# Reshaping a nanobody against a phage gp6-like head-tail connector protein

The target is a phage gp6-like head-tail connector protein: MNEIIQDLLIDIPKASPNKLELLIKRAINQINNYLNKNFSESDSIKNFKYAIEQIVLDTYLYQQSKQYKDGIVRITEGERSIEYKSTSSTGRVIFTDEVKAMLPTPYVRLMG

The starting nanobody, numbered sequentially along its chain: EVQLVESGGGLVQAGGSLRLSCVASGITISNHRMAWYRQPPGNERDWVATIFRGPTFYADSVKGRFTVSRDNAKNTLYLQMNSLEPEDTATYYCWDRYNQIWGQGTLVTVSS

Predicted complex (target, then binder):
Amino acid sequence: MNEIIQDLLIDIPKASPNKLELLIKRAINQINNYLNKNFSESDSIKNFKYAIEQIVLDTYLYQQSKQYKDGIVRITEGERSIEYKSTSSTGRVIFTDEVKAMLPTPYVRLMG
Amino acid sequence: EVQLVESGGGLVQAGGSLRLSCVASGITISNHRMAWYRQPPGNERDWVATIFRGPTFYADSVKGRFTVSRDNAKNTLYLQMNSLEPEDTATYYCWDRYNQIWGQGTLVTVSS
């Protein structure tokens, strides 16, 4: 955990370590869901470090973007406030084709 | 002021090679995750390649044919394109995700 946080702080030195840890855990959940296999936190960091970092970076930069903050401005003009709050609170991350290229082919989903 | 300037595009026969350059100013690219994208005529921009502080990643469509690199002393990102195919025809962009800055693009046309 600390090693990956320190590596991310090179890219985004103003980020809070607590915020990065939260985003890392969300990235691991997204990767597990994509791969159809539950990896432990330590195994995920060991095997998918670069993918986790890319998700965290993209998600953090999106959340700092004017477009993300301007969505709050649109909310004050319309009825989308509940949808955006639900989306931002659901642990959603930016998950791109770039990230998928850093991951193996998803495993076959087994029943149960 | 951050600027990215792509160059090296042109008309090339299928099977040929080109090297694209992206010169950065206003930022130092050595520690940044830099990427190449391309936009085929009438289509969306597609991810091509990413370079981090050591590892490189490629879209499946270009893997084995394209190589991304950088020269930190010249603050320049490169894309070496070999075995070009007509489907590689696109405007190629470099992207700074940290500042949300695109270059102007450089057109690559691959004729059969």

All structures and outcomes here are model predictions, and experiments might show otherwise.

## Arg53Tyr and Phe57Arg

What happens when the binder's CDR2 takes Arg53Tyr and Phe57Arg? Predicted binding is greatly reduced. Arg53 originally forms salt bridges with the target's Asp7 and Asp11, while Phe57 rests against target Tyr50 and Met102. The variant cannot be placed reliably, and either loss could be responsible.

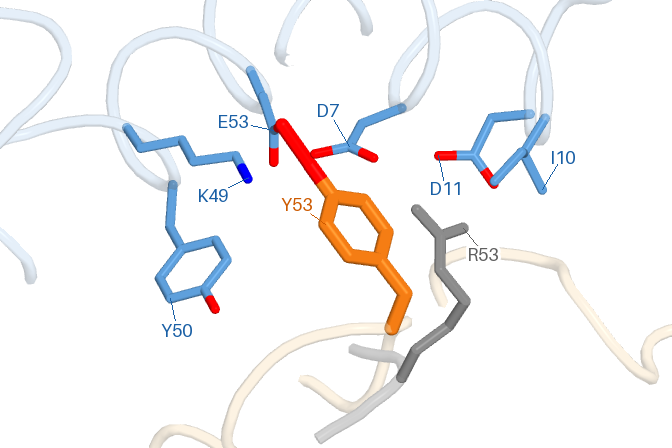
Arg53Tyr, with the old side chain gray, the new one orange, and target residues including Asp7, Ile10 and Asp11 blue. Here and below, any dashes link polar atoms that lie close in one sampled model; some don't hold up in repeat predictions, and the text doesn't count them.

## Phe57Ile and Arg97Ser

How does Phe57Ile fare with Arg97Ser in CDR3? It comes out far behind in the prediction. Arg97 lies against target Leu57 and Leu61 and pairs with Asp58 and Glu98. Serine probably cannot reach as far, but with no dependable pose, neither substitution can be singled out.

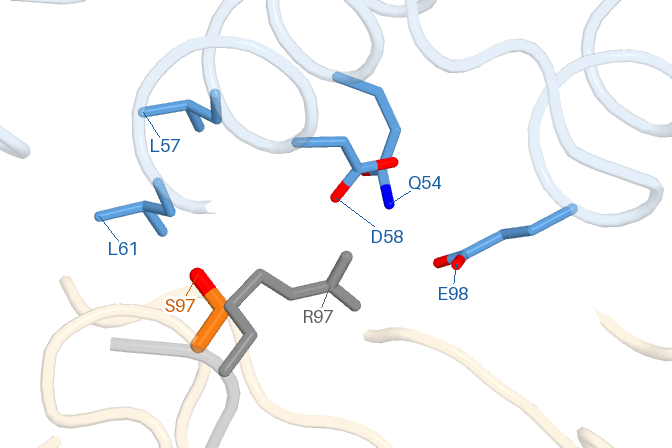
Arg97Ser beside target Leu57, Asp58, Leu61 and Glu98.

## Arg53Lys and Arg97Gln

What about Arg53Lys with Arg97Gln? Predicted affinity is lower. Lys53 keeps the salt bridge to target Asp7 but loses Ile10 and Asp11. Gln97 trades arginine's packing and salt bridges for a hydrogen bond to target Gln54. New framework contacts with target Arg80 apparently do not compensate.

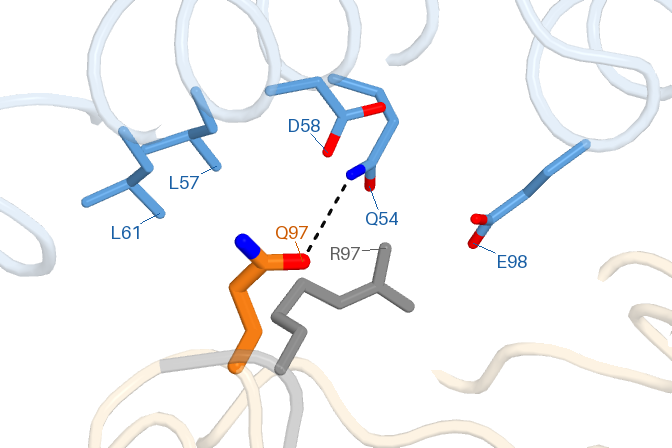
Arg97Gln among target Gln54, Leu57 and Leu61.

## Arg33Lys and Tyr98Phe

Do Arg33Lys in CDR1 and Tyr98Phe in CDR3 help? No, predicted affinity is much lower. Arg33 pairs with target Asp11 and Glu53, and Tyr98 hydrogen-bonds to that same aspartate. Lysine lacks arginine's forked tip and phenylalanine lacks the hydroxyl, which may explain why no convincing complex emerges.

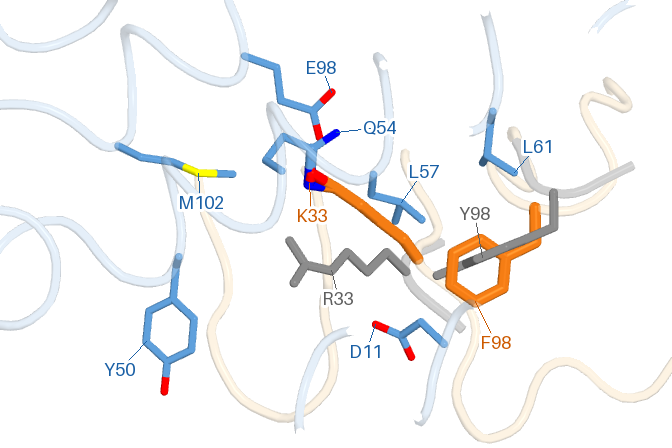
Arg33Lys and Tyr98Phe near target Asp11, Gln54 and Leu57.

## Arg33Lys and Tyr98Trp

And if Arg33Lys comes with Tyr98Trp? This pair also falls far behind in the prediction. Tyr98's contacts with target Asp11 and Leu57 give way to an uncertain pose. The shared lysine is a suspect, although it is never tested alone.

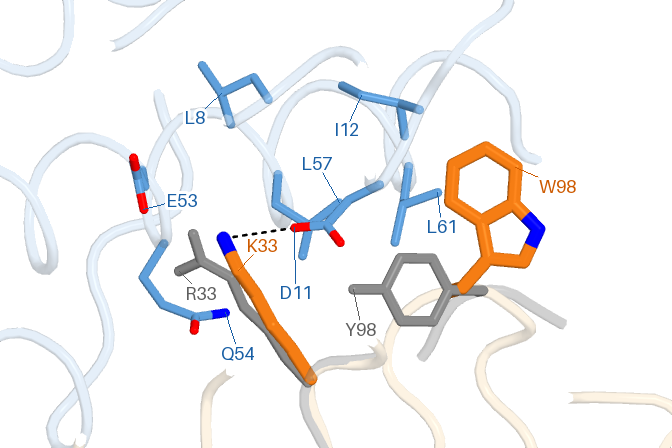
Arg33Lys and Tyr98Trp near target Asp11, Glu53 and Leu57.

## Arg97Leu and Tyr98Arg

What follows from Arg97Leu and Tyr98Arg? Predicted binding is improved, and this design replaces the start as the incumbent. Leu97 gives up the salt bridges but stays against target Leu57 and Leu61, a natural setting for a hydrophobic side chain. Arg98 hydrogen-bonds to the backbone of target Ile10, replacing tyrosine's bond to Asp11, and binder Gln100 now meets target Leu61. Either substitution could supply the gain.

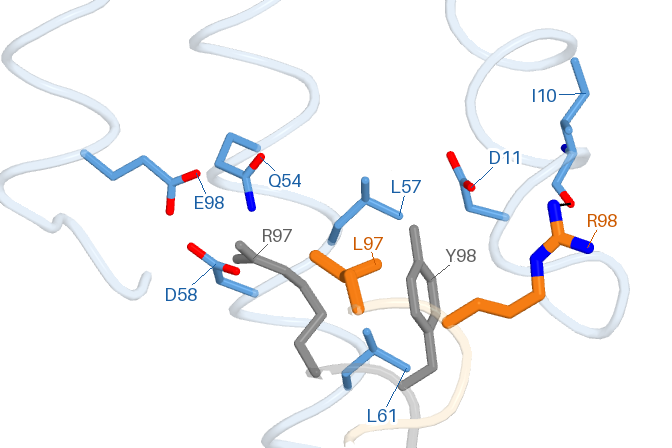
Arg97Leu and Tyr98Arg with target Ile10, Asp11, Leu57 and Leu61.

## Arg33Gly and Phe57Leu

Where do Arg33Gly and Phe57Leu leave the design? They leave it far behind the incumbent in the prediction. Glycine removes the side chain now pairing with target Asp7, Asp11 and Glu53, while leucine replaces the ring against target Tyr50 and Met102. No trustworthy pose remains.

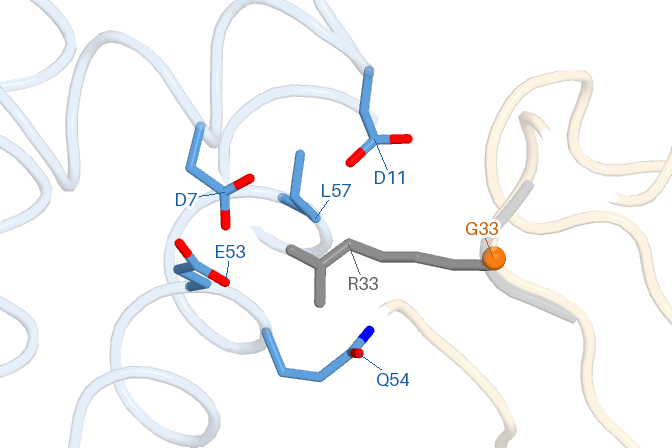
Arg33Gly laid onto the earlier design's pose, near target Asp7, Asp11 and Glu53.

## Leu97Glu and Arg98Gln

How does CDR3 respond to Leu97Glu and Arg98Gln? Predicted binding is sharply reduced. Glu97 still lies against target Leu57 and Leu61 and gains a salt bridge to Arg80, but it brings a negative charge close to target Asp58, a likely penalty. Gln98 hydrogen-bonds to target Asp11 instead of the Ile10 backbone.

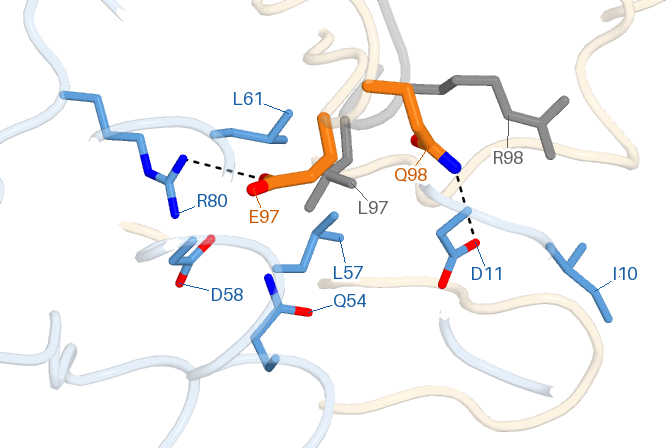
Leu97Glu and Arg98Gln with target Asp11, Asp58 and Arg80.

## Arg33Tyr and Pro55Leu

Is anything gained from Arg33Tyr with Pro55Leu in CDR2? No, predicted affinity is far lower. Tyrosine cannot reproduce Arg33's salt bridges, and leucine changes the residue resting on target Tyr50. The variant's placement is too uncertain to show which matters more.

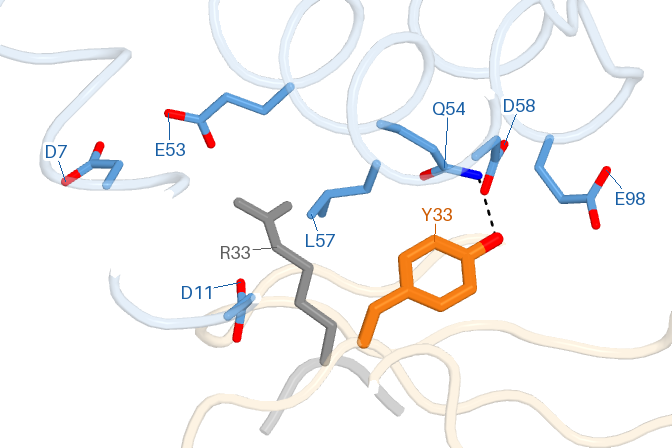
Arg33Tyr near target Asp7, Asp11 and Glu53.

## Phe52Met and Pro55Ala

What do Phe52Met and Pro55Ala do in CDR2? The pair comes out ahead in the prediction and is carried forward. Met52 keeps phenylalanine's contacts with target Tyr50 and Met102, and Ala55 keeps proline's with that tyrosine, so the local contacts do not explain the gain. Elsewhere, binder Tyr37 hydrogen-bonds to target Lys69, and both Tyr37 and binder Arg45 settle against target Ile72. These framework contacts may contribute, although binder Gln100 loses its packing against target Leu61.

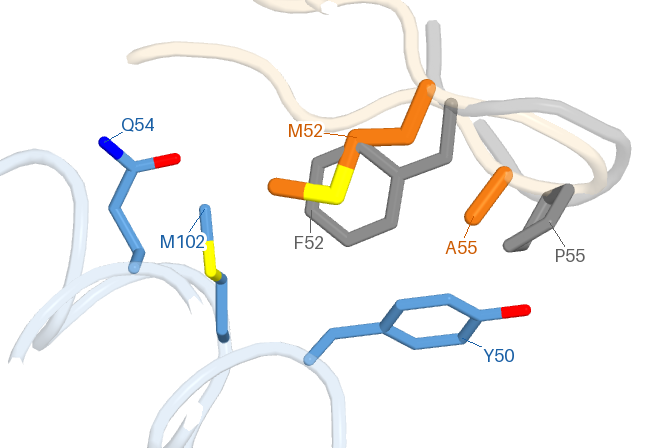
Phe52Met and Pro55Ala beside target Tyr50, Gln54 and Met102.

## Thr28Asp and Arg53Phe

What comes of Thr28Asp in CDR1 with Arg53Phe? Predicted affinity is higher, and both join the incumbent. Position 28 has no stable target contact before or after. Phe53 gives up a salt bridge to target Asp7 and only grazes Tyr50, while binder Leu97 gains contact with target Asp11. These changes offer no clear explanation.

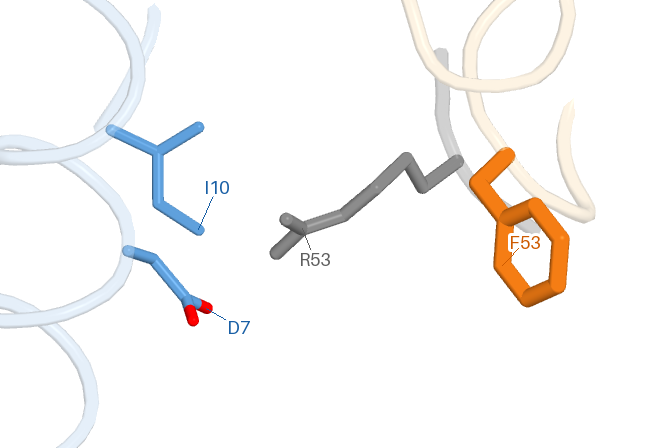
Arg53Phe with target Asp7 and Ile10.

## Phe57His and Gln100Phe

Does Phe57His with Gln100Phe in CDR3 make a difference? Yes, predicted binding is greatly reduced. Histidine is more polar than the ring it replaces against target Tyr50 and Met102, and phenylalanine adds bulk where Gln100 merely brushes target Leu61 and Tyr68. Either could explain the lack of a reliable pose.

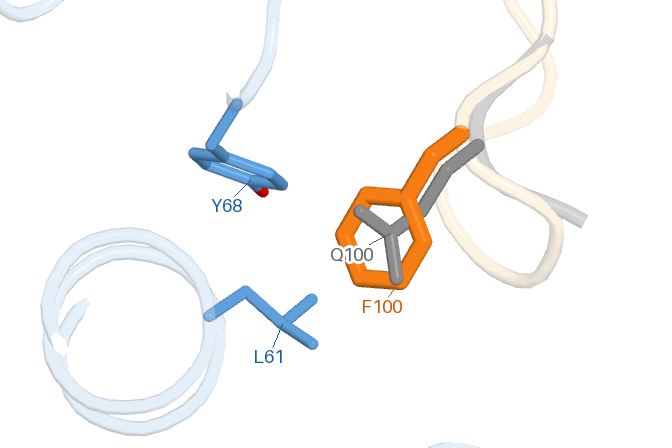
Gln100Phe laid onto the earlier design's pose, beside target Leu61 and Tyr68.

## Leu97Gln and Asn99Tyr

How do Leu97Gln and Asn99Tyr compare with the incumbent? They come out far behind in the prediction. Gln97 hydrogen-bonds to target Gln54 and keeps Leu57, but loses Asp11 and Leu61. Binder Arg33 also stops packing against target Glu53. Position 99 makes no lasting contact either way, so losing leucine seems the likelier cause.

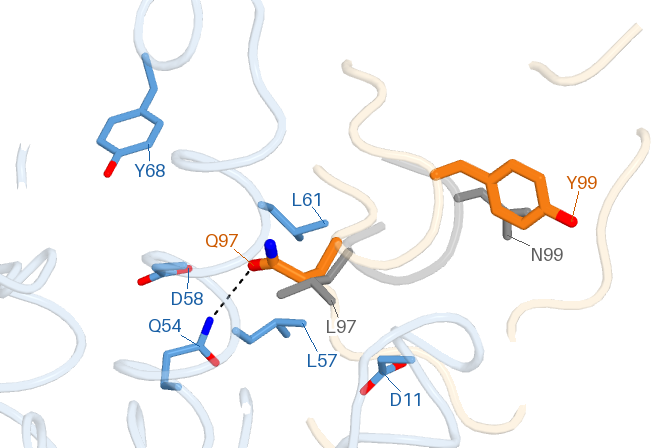
Leu97Gln and Asn99Tyr near target Gln54, Leu57 and Leu61.

## Phe53Ile and Gly54Lys

What if CDR2 takes Phe53Ile and Gly54Lys? Predicted affinity is lower. Ile53 loses a faint contact with target Tyr50, which Lys54 skims just as glycine does. The contacts explain little, though the loop may prefer glycine's backbone freedom.

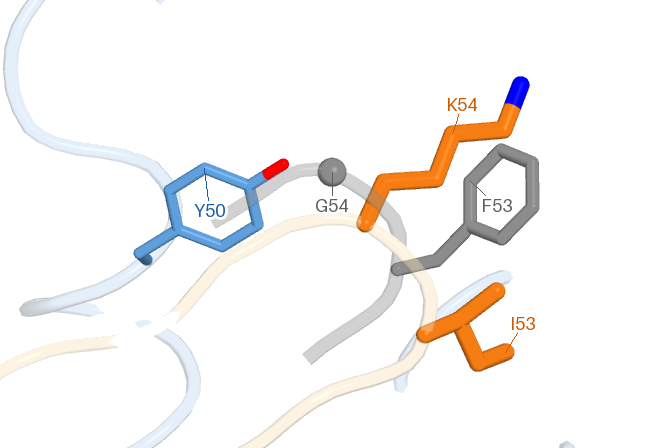
Gly54Lys and Phe53Ile beside target Tyr50.

## Arg33Ile and Phe57Val

Can Arg33Ile and Phe57Val improve on the incumbent? No, predicted binding is much reduced. Isoleucine offers no charge to target Asp11 and Glu53, and valine has less surface for target Tyr50 and Met102. Both plausibly contribute to the absence of a well-defined complex.

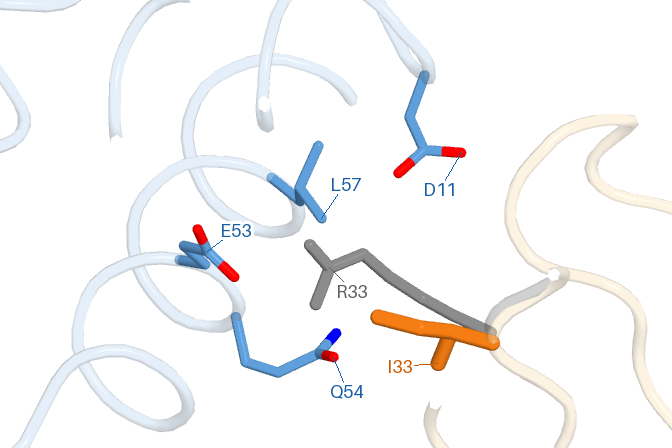
Arg33Ile laid onto the earlier design's pose, near target Asp11, Glu53 and Leu57.

## Arg33His and Ala55Met

What is the effect of Arg33His with Ala55Met? Predicted binding is essentially unchanged. His33 exchanges the salt bridges for a hydrogen bond to target Gln54, and Met55 stays against target Tyr50. Binder Trp47 gains a hydrogen bond to target Glu98 and binder Phe53 reaches target Asp7, while binder Met52 leaves target Met102. Gains and losses may balance, and the incumbent stays.

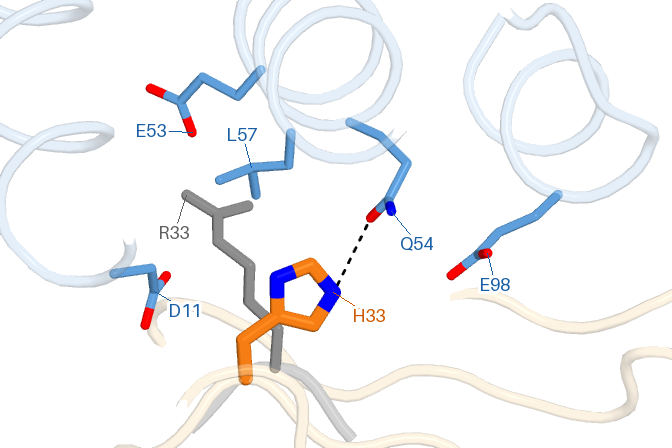
Arg33His among target Asp11, Glu53 and Gln54.

## Arg33His and Phe57Leu

And when Arg33His comes with Phe57Leu? Predicted affinity is far lower. No credible pose is found. Because His33 is tolerated alongside Met55, suspicion falls on losing the Phe57 ring from target Tyr50 and Met102, although Met55 may be compensating in the previous step.

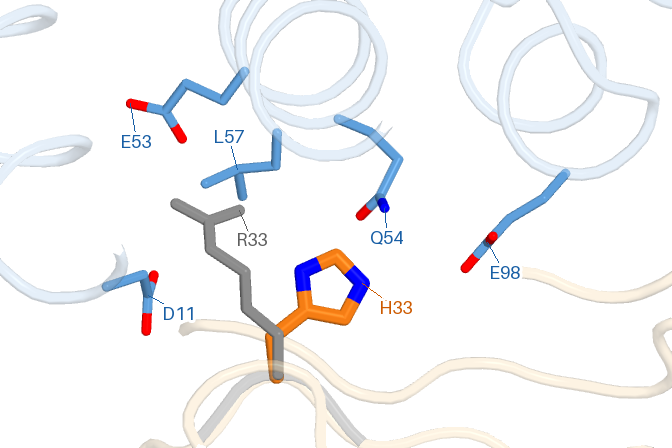
Arg33His laid onto the earlier design's pose, near target Asp11, Glu53 and Gln54.

## What this target wants

The best design carries Thr28Asp, Phe52Met, Arg53Phe, Pro55Ala, Arg97Leu and Tyr98Arg. It comes out far ahead of the start in the prediction, with a confidently modelled interface.

Its sequence is: EVQLVESGGGLVQAGGSLRLSCVASGIDISNHRMAWYRQPPGNERDWVATIMFGATFYADSVKGRFTVSRDNAKNTLYLQMNSLEPEDTATYYCWDLRNQIWGQGTLVTVSS

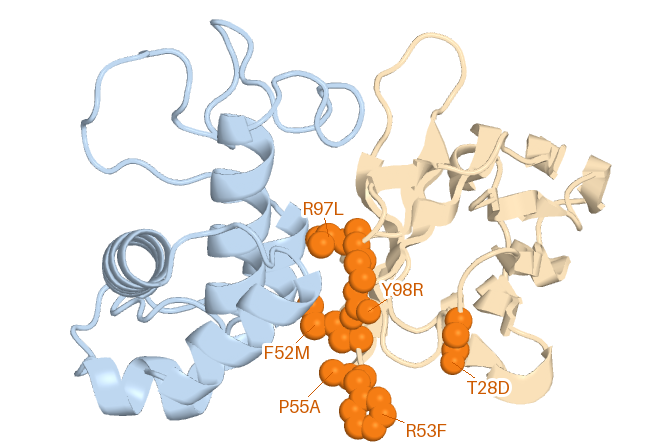
The final complex, with the target pale blue, the binder pale orange and side chains that differ from the start as orange spheres.

The predictions favor hydrophobic side chains at two patches. Binder Phe57 and Met52 cover target Tyr50 and Met102, with Ala55 alongside, while binder Leu97 covers target Leu57 and Leu61. For the acidic patch they favor arginine: in the final design, binder Arg33 pairs with target Asp11 and Glu53, and binder Arg98 also pairs with that aspartate.

Around these, the binder's Trp47 and Thr50 meet target Glu98, and its Tyr37, Arg45, Trp95 and Trp102 engage the target loop from Tyr68 to Ile72. None of these is varied.

The predictions disfavor replacing Phe57, putting serine, glutamine or glutamate at binder position 97, and replacing Arg33, where only histidine in one pairing holds level. Not every salt bridge needs keeping, since those of binder Arg53 and Arg97 disappear in steps that improve predicted binding. Because every step pairs two substitutions, each preference remains an inference.